# Reading a Nanobody Interface, Edit by Edit: a HEPN Domain-Containing Protein from Acidianus

Target, HEPN domain-containing protein (Acidianus): MMLIRTSAEIYLEEADEFLNKGDLVDACEKYYKAARESIILLAYKYNIHGDNIEDIVTKLAEILGDNIISYWAGASLLYTARKELDAELIKMYRQDVVELVNLANEKFNS

Starting binder, a nanobody of 125 residues: QVQLQESGGGLVQAGGSLRLSCAASGRTFSILTMGWFRKAPGKEREFVAAIIHDGWATYYADSVKGRFAFSRDNAKNTVYLQMNSLKPEDTAVYYCVALLRSSGSLRDPENYDYWGQGTQVTVSS

The predicted pose of the binder on its target:
């Protein structure tokens, strides 16, 4: 079976490239896009519908556990605070994006 | 470094209301996840509520859902817990908590980095 990379994985790599170049706002925006795409993939997998992405995350947490709420909290902060975060904080919240991307890949390919 | 200061505790009759406040200082308040835990004598610390940065999501323990309302005011660096329809079993020391990075369940007290000193809430029957 040929492994096809998800759009979330591609966005995560692009975000890392921006971070390595010191383009912090662009990195944050791309990390957020990776996380948002991961939530969309999970929602599709579990046939979850919602009025907004936070509603979807809450419903997904009922299935997948409360950790997804924590991961989304960190990922969404990358977007809302993108003009205030330094590289150290971005790397910290990047861990939450990685968790979402990995979770989506695990569930999508299983 | 974050410092948290609770206020608003006290004695109230069953069915009554109290409003707890927690003022935060030290770091940019808008990036913090804030929460409340409570500890009654002989019981472990119990999750009460959490509110995500910017207030886009709020979570409650089942035992308080529909009775308590958690809100944040980023302009004042303060969160509020409105406690209505209080019951004797709500009697506890209430702790304001904060978390810079949510790296696990928001319901787990071990995941919160910053703790206030606590404020006593006593609900008489």
């Amino acid at each position: 079976m040929m492994l096809i990379r998800t759009s979330a994985e591609i966005y995560l790599e692009e975000a890392d490239e921006f971070l390595n170049k010191g383009d912090l706002v662009d990195a944050c925006e791309k990390y957020y896009k990776a996380a948002r795409e991961s939530i969309i993939l999970l929602a599709y997998k579990y046939n979850i519908h919602g009025d907004n992405i936070e509603d979807i995350v809450t419903k997904l947490a009922e299935i997948l556990g409360d950790n997804i709420i924590s991961y989304w909290a960190g990922a969404s902060l990358l977007y809302t605070a993108r003009k205030e975060l330094d590289a150290e904080l971005i790397k910290m919240y990047r861990q939450d994006v990685v968790e979402l991307v990995n979770l989506a890949n695990e569930k999508f390919n299983s | 470094q974050v410092q948290l200061q609770e206020s608003g505790g006290g004695l109230v009759q069953a069915g009554g209301s109290l409003r707890l406040s927690c003022a935060a200082s030290g770091r940019t308040f808008s990036i913090l996840t804030m929460g409340w835990f409570r500890k009654a004598p002989g019981k472990e610390r119990e999750f009460v509520a959490a509110i995500i940065h910017d207030g886009w999501a709020t979570y409650y323990a089942d035992s308080v859902k529909g009775r308590f309302a958690f809100s944040r005011d980023n302009a004042k660096n303060t969160v509020y817990l409105q406690m209505n329809s209080l019951k004797p079993e709500d009697t506890a020391v209430y702790y304001c908590v904060a978390l810079l990075r949510s790296s696990g369940s928001l319901r787990d007290p071990e995941n919160y980095d910053y703790w206030g000193q606590g404020t006593q809430v006593t609900v008489s029957s």

Both chains were numbered sequentially from their first residue, so the nanobody numbers do not follow an antibody scheme. Structures and effects alike were computed by a prediction model; nothing was measured in a laboratory.

The nanobody was modelled against a largely helical face of the target, using all three of its variable loops (CDRs). In CDR1, Ile31 rested against target Leu77. In CDR2, His53 hydrogen-bonded to Ser76 and to the backbone of Ala73, while Ile52 touched Ala73, Trp56 covered Glu54 and Trp72, and Tyr59 met Ile69. CDR3 contributed most of the polar contacts: Arg101 formed a salt bridge with Asp96 and lay against Met92, Tyr93 and Gln95, and the backbones of Leu100, Gly104 and Ser105 hydrogen-bonded to Tyr93, Ser70 and Asn67.

Each mutant below was compared with the working design, meaning the best design up to that point.

## Trial 1: Arg101 to Glu

The Arg101 to Glu mutant was likely a looser binder than the working design, which stayed as it was. Binder Arg101, in CDR3, had paired its positive charge with target Asp96. The model could not place Glu101 with confidence, so its new contacts are unknown. A likely reason for the predicted loss is charge: glutamate is negative, as is Asp96, and the two should repel.

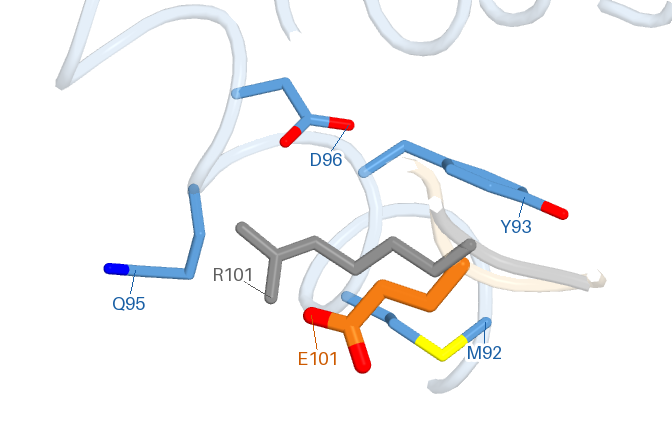
Close-up of Arg101 to Glu, with the old side chain in gray, the new one in orange and target residues Met92, Tyr93, Gln95 and Asp96 in blue. Each close-up shows one of several predicted models, with close polar atoms joined by dashes; some don't hold up in repeat predictions, and the text doesn't count them.

## Trial 2: Ile31 to Leu

Per the model, Ile31 to Leu probably did not alter affinity for the target, and the edit was not kept. In CDR1, Ile31 had touched target Leu77; Leu31 kept that contact and added Leu85. Both side chains are greasy and equal in size, which may be why the swap changed so little.

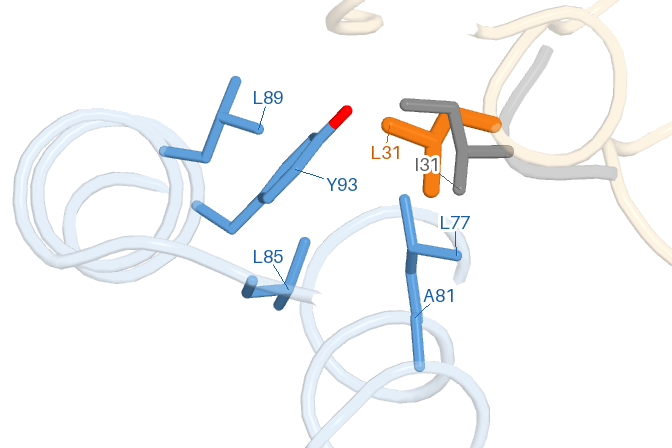
Close-up of Ile31 to Leu beside target residues Leu77, Ala81, Leu85, Leu89 and Tyr93.

## Trial 3: Ser30 to Gly and Ser105 to Pro

Relative to the working design, this double mutant was predicted to bind worse, and neither edit was carried forward. Ser30, in CDR1, had made only marginal contact with target Glu84. Ser105, in CDR3, had used its backbone to hydrogen-bond to Asn67. Neither new residue was placed confidently. Proline lacks the backbone N–H that other residues have, so Ser105 to Pro may have hurt more, but the pair was not separated.

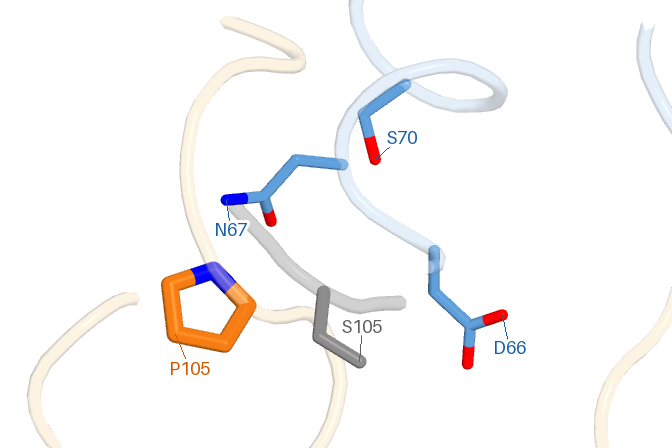
Close-up of Ser105 to Pro with target residues Asp66, Asn67 and Ser70.

## Trial 4: Trp56 to Arg and Arg107 to His

The complex between the target and this double mutant was predicted to be bound less tightly than the working design's, so both edits were dropped. Trp56, in CDR2, had spread over target Glu54 and Trp72, while Arg107, in CDR3, had only grazed Asp66. The positions of Arg56 and His107 were both uncertain. Losing the broad aromatic surface of Trp56 is a plausible cause, though the shares of the two edits remain unknown.

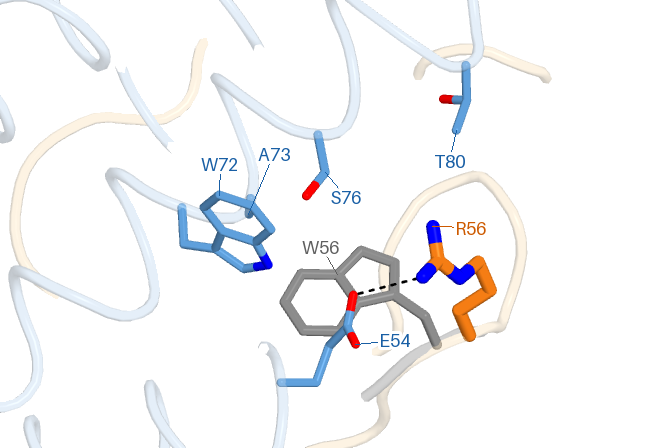
Close-up of Trp56 to Arg with target residues Glu54, Trp72, Ala73, Ser76 and Thr80.

## Trial 5: Gly104 to Phe

The Gly104 to Phe mutant was likely a looser binder than the working design, which did not change. Gly104, in CDR3, had hydrogen-bonded to target Ser70 through its backbone. The model gave no reliable position for Phe104. Glycine has no side chain, so a large ring may simply have been too bulky here.

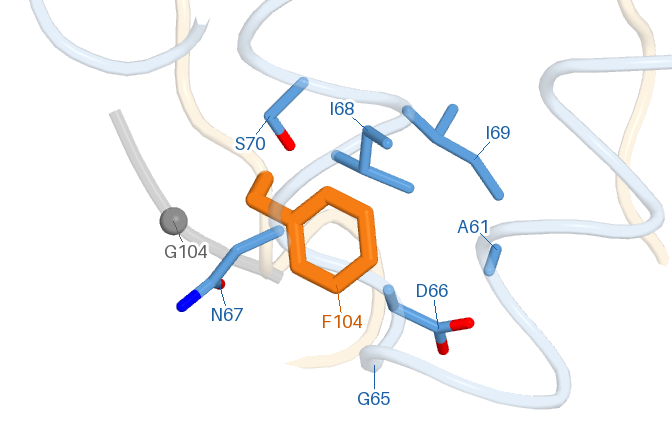
Close-up of Gly104 to Phe, laid onto the earlier design's pose, with target residues Ala61, Gly65, Asp66, Asn67, Ile68, Ile69 and Ser70.

## Trial 6: Thr28 to Ser

Per the model, Thr28 to Ser probably left affinity for the target unaltered, and the working design kept its threonine. Thr28, in CDR1, had met target Glu84 only at the margin, and Ser28 made no lasting contact. With so little at stake and two small hydroxyl side chains, a neutral result is unsurprising.

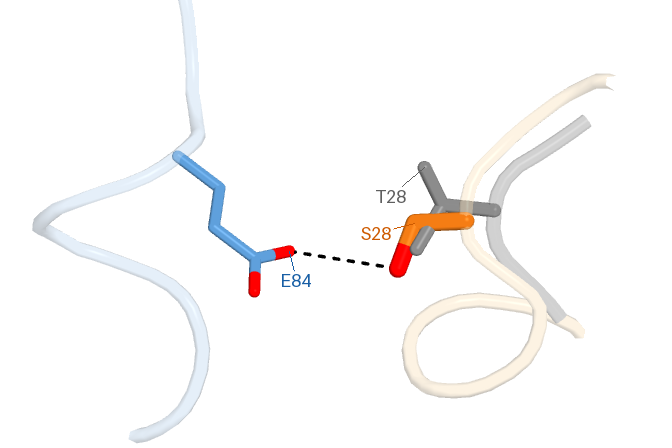
Close-up of Thr28 to Ser with target residue Glu84.

## Trial 7: Ile31 to Leu and Gly104 to Phe

Relative to the working design, this double mutant was predicted to be the worse binder, and neither edit was adopted. It combined the CDR1 swap beside target Leu77 with the CDR3 swap beside Ser70. Neither new side chain could be placed with confidence. Since Ile31 to Leu alone had been neutral and Gly104 to Phe alone unfavorable, the phenylalanine is the likelier culprit.

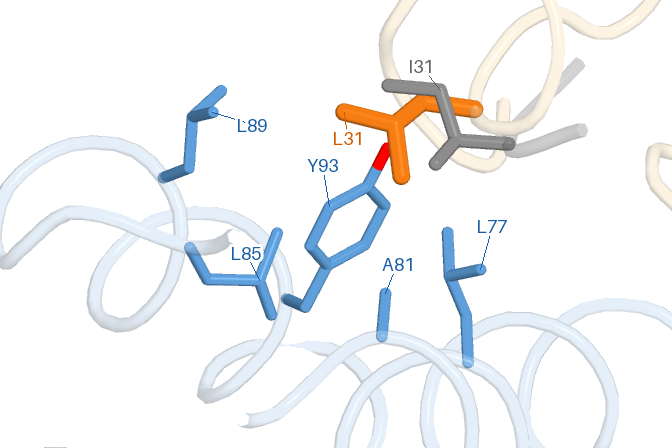
Close-up of Ile31 to Leu, from the double mutant, with target residues Leu77, Ala81, Leu85, Leu89 and Tyr93.

## Trial 8: Ile31 to Leu and Leu99 to Ala

The complex between the target and this double mutant was predicted to be bound more tightly than the working design's, so both edits were carried forward. Leu31 again touched target Leu77 and Leu85. Position 99, in CDR3, had no lasting target contact before or after the edit, and Arg101 lost its contact with Tyr93. Because Ile31 to Leu had been neutral alone, Leu99 to Ala may have mattered, perhaps only in combination. The contacts do not show how.

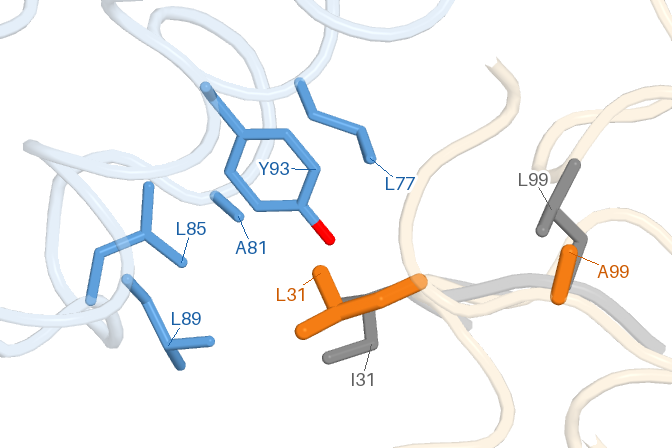
Close-up of Ile31 to Leu and Leu99 to Ala with target residues Leu77, Ala81, Leu85, Leu89 and Tyr93.

## Trial 9: Gly104 to Phe

On the updated working design, the Gly104 to Phe mutant was likely a much looser binder, and glycine stayed. This time Phe104 was placed, but it only brushed target Asn67 and Ser70, and the backbone hydrogen bond to Ser70 was gone. Elsewhere, Ile52 gained Ile69, Ser103 gained Tyr71, and Ser102 hydrogen-bonded to Ser70's backbone. Against those gains, Arg101 lost its salt bridge with Asp96 and its contact with Gln95. The bulk of phenylalanine may have disturbed the loop's better contacts.

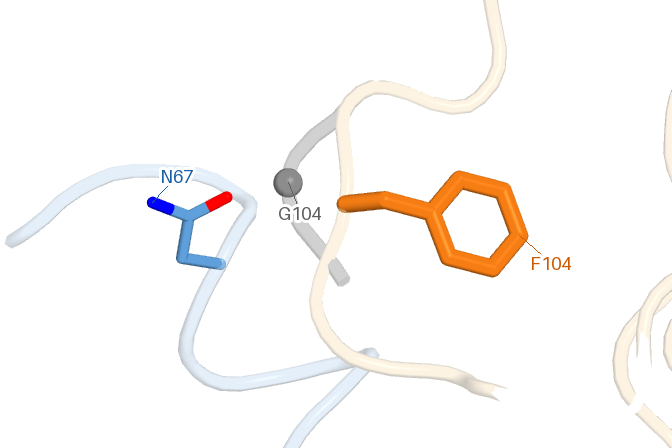
Close-up of Gly104 to Phe with target residue Asn67.

## Trial 10: Gly104 to Phe and Asp108 to Arg

Per the model, this double mutant probably had lower affinity for the target, and the working design stood. Phe104 again replaced Gly104's backbone hydrogen bond to Ser70 with faint contact to Asn67 and Ser70. Position 108, also in CDR3, made no lasting target contact as either Asp or Arg. Arg101 lost its contact with Gln95. The oversized residue at 104 remains the simplest explanation.

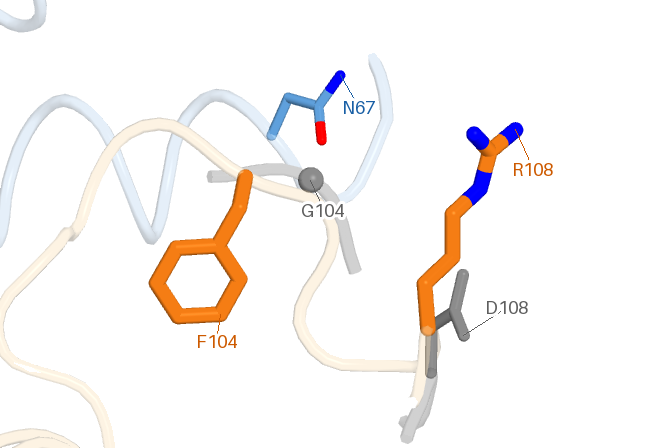
Close-up of Gly104 to Phe and Asp108 to Arg with target residue Asn67.

## Trial 11: Ile52 to Leu and Gly104 to Phe

Relative to the working design, this double mutant was predicted to bind much worse, and neither edit was kept. Ile52, in CDR2, had rested on target Ala73, and Gly104 had held Ser70 through its backbone. Neither replacement had a trustworthy position. Phe104 had already been unfavorable alone; what Leu52 contributed cannot be told.

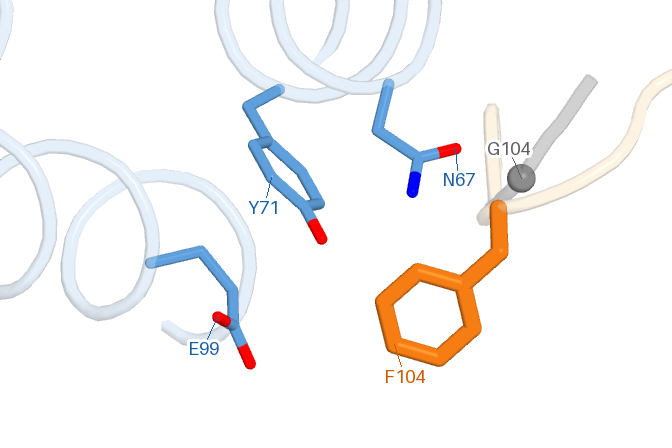
Close-up of Gly104 to Phe, from the double mutant, with target residues Asn67, Tyr71 and Glu99.

## Trial 12: Ser102 to Ala

The complex between the target and the Ser102 to Ala mutant was predicted to be bound about as tightly as the working design's, so serine was retained. Ser102, in CDR3, had only skimmed target Ser70. Ala102 sat against Ser70 and gained a backbone hydrogen bond to it, yet no overall benefit was predicted. The contacts alone do not explain why.

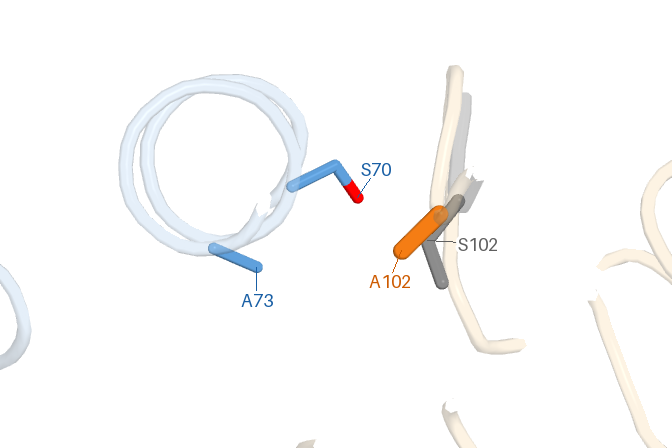
Close-up of Ser102 to Ala with target residues Ser70 and Ala73.

## Trial 13: Arg101 to Lys and Gly104 to Leu

This double mutant was likely a much looser binder than the working design, which was left unchanged. In that design, Arg101 bridged to Asp96, hydrogen-bonded to Gln95 and touched Met92, while Gly104 held Ser70 through its backbone. Neither Lys101 nor Leu104 was placed confidently. Lysine keeps the positive charge, so added bulk at 104 may be to blame, but the edits were not tested apart.

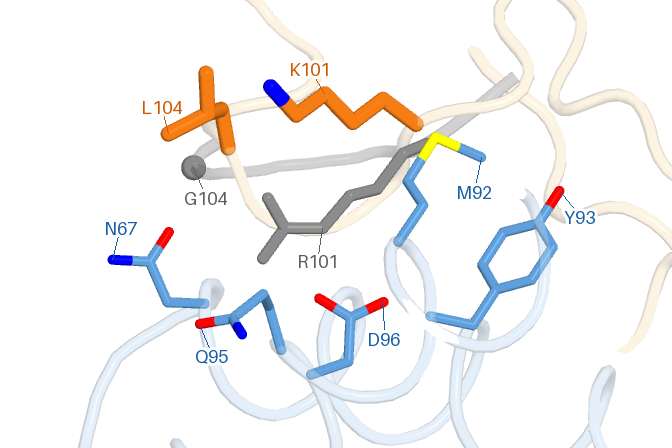
Close-up of Arg101 to Lys and Gly104 to Leu with target residues Asn67, Met92, Tyr93, Gln95 and Asp96.

## Trial 14: Arg101 to Ser

Per the model, Arg101 to Ser probably lowered affinity for the target greatly, and arginine stayed. The model was unsure where Ser101 lay. Serine is short and uncharged, so it could not replace the salt bridge with target Asp96, a likely reason for the predicted loss.

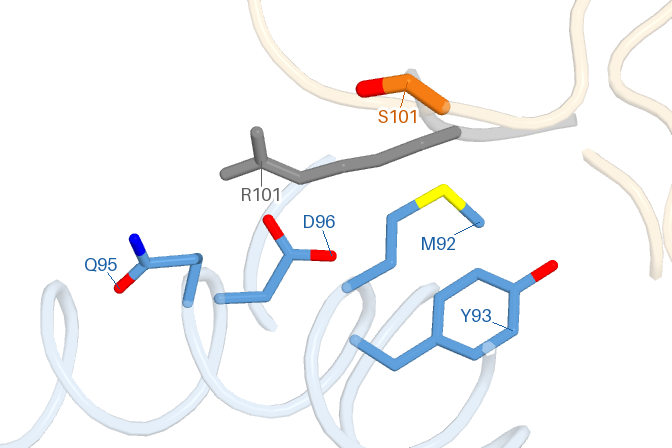
Close-up of Arg101 to Ser with target residues Met92, Tyr93, Gln95 and Asp96.

## Trial 15: Ser102 to Leu

Relative to the working design, the Ser102 to Leu mutant was predicted to bind far better, and the edit was carried forward. Where Ser102 had skimmed target Ser70, Leu102 lay firmly against it. Nearby, binder Leu106 gained contact with Ile69, while Arg101 lost its hydrogen bond to Gln95 but kept its salt bridge. Leucine's larger greasy surface probably helped, since the smaller alanine had been neutral here.

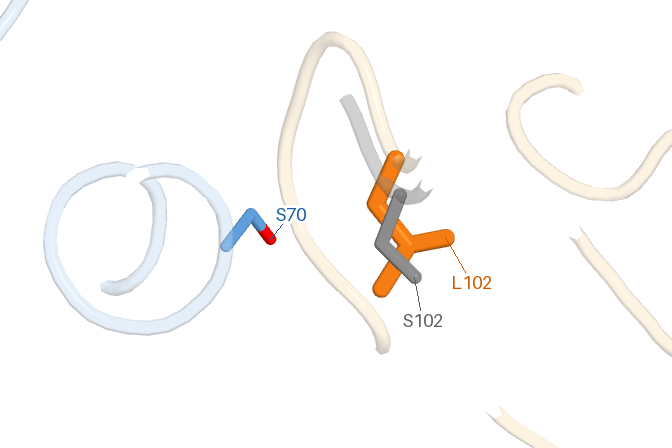
Close-up of Ser102 to Leu with target residue Ser70.

## Trial 16: Asp54 to Thr and Arg107 to Asn

The complex between the target and this double mutant was predicted to be bound less tightly than the working design's, so neither edit was adopted. Asp54, in CDR2, had barely reached target Thr80, and Thr54 made no lasting contact. Arg107, in CDR3, had formed a salt bridge with Asp66; Asn107 kept only a hydrogen bond. Trp56 also lost Ala73. The missing positive charge at 107 is a reasonable suspect, though the edits were tested only together.

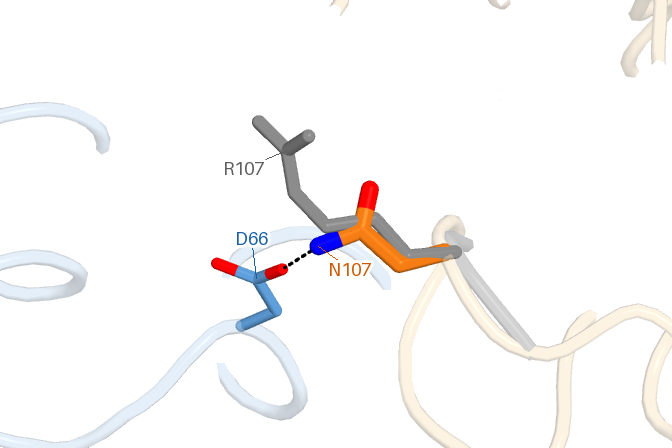
Close-up of Arg107 to Asn with target residue Asp66.

## The best design

The best design overall was the mutant from trial 15, which combined Ile31 to Leu, Leu99 to Ala and Ser102 to Leu. It was predicted to bind far more tightly than the starting nanobody.

Final binder: QVQLQESGGGLVQAGGSLRLSCAASGRTFSLLTMGWFRKAPGKEREFVAAIIHDGWATYYADSVKGRFAFSRDNAKNTVYLQMNSLKPEDTAVYYCVAALRLSGSLRDPENYDYWGQGTQVTVSS

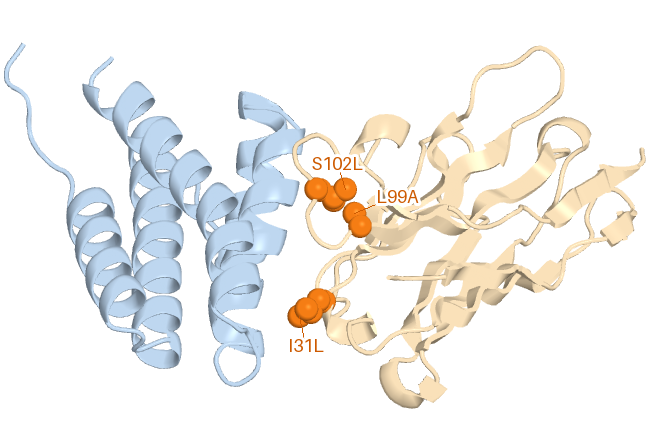
The whole final complex, with the target in pale blue, the binder in pale orange and the side chains that differ from the start as orange spheres.

## What this target wants from a binder

The predictions favored a positive, long side chain at binder position 101, facing target Asp96. Glutamate and serine were both unfavorable there; lysine was tried only alongside a change at 104, so it remains unresolved. Arginine at 107 also looks worth keeping opposite Asp66, with more doubt, because both of its replacements came with other edits.

At 104, the predictions favored glycine. Phenylalanine was unfavorable alone on two backgrounds, and every combination with phenylalanine or leucine there was also predicted to be worse. Bulk at this position is best avoided. Keeping Ser105, whose backbone meets Asn67, is a sensible but less certain choice, since proline was tested only in a pair.

Greasy side chains suited two places. Leucine at 102, against Ser70, brought a large predicted gain that alanine did not. At 31, isoleucine and leucine both suited Leu77. Alanine at 99 belonged to a favorable pair, but its own effect is unproven.

In CDR2, the modelled contacts support keeping the aromatic Trp56 over Glu54 and Trp72, and Ile52 against Ala73, although neither was edited alone. His53 and Tyr59 were never varied; their contacts with Ala73, Ser76, Leu77 and Ile69 are reasons for caution, not proof of need.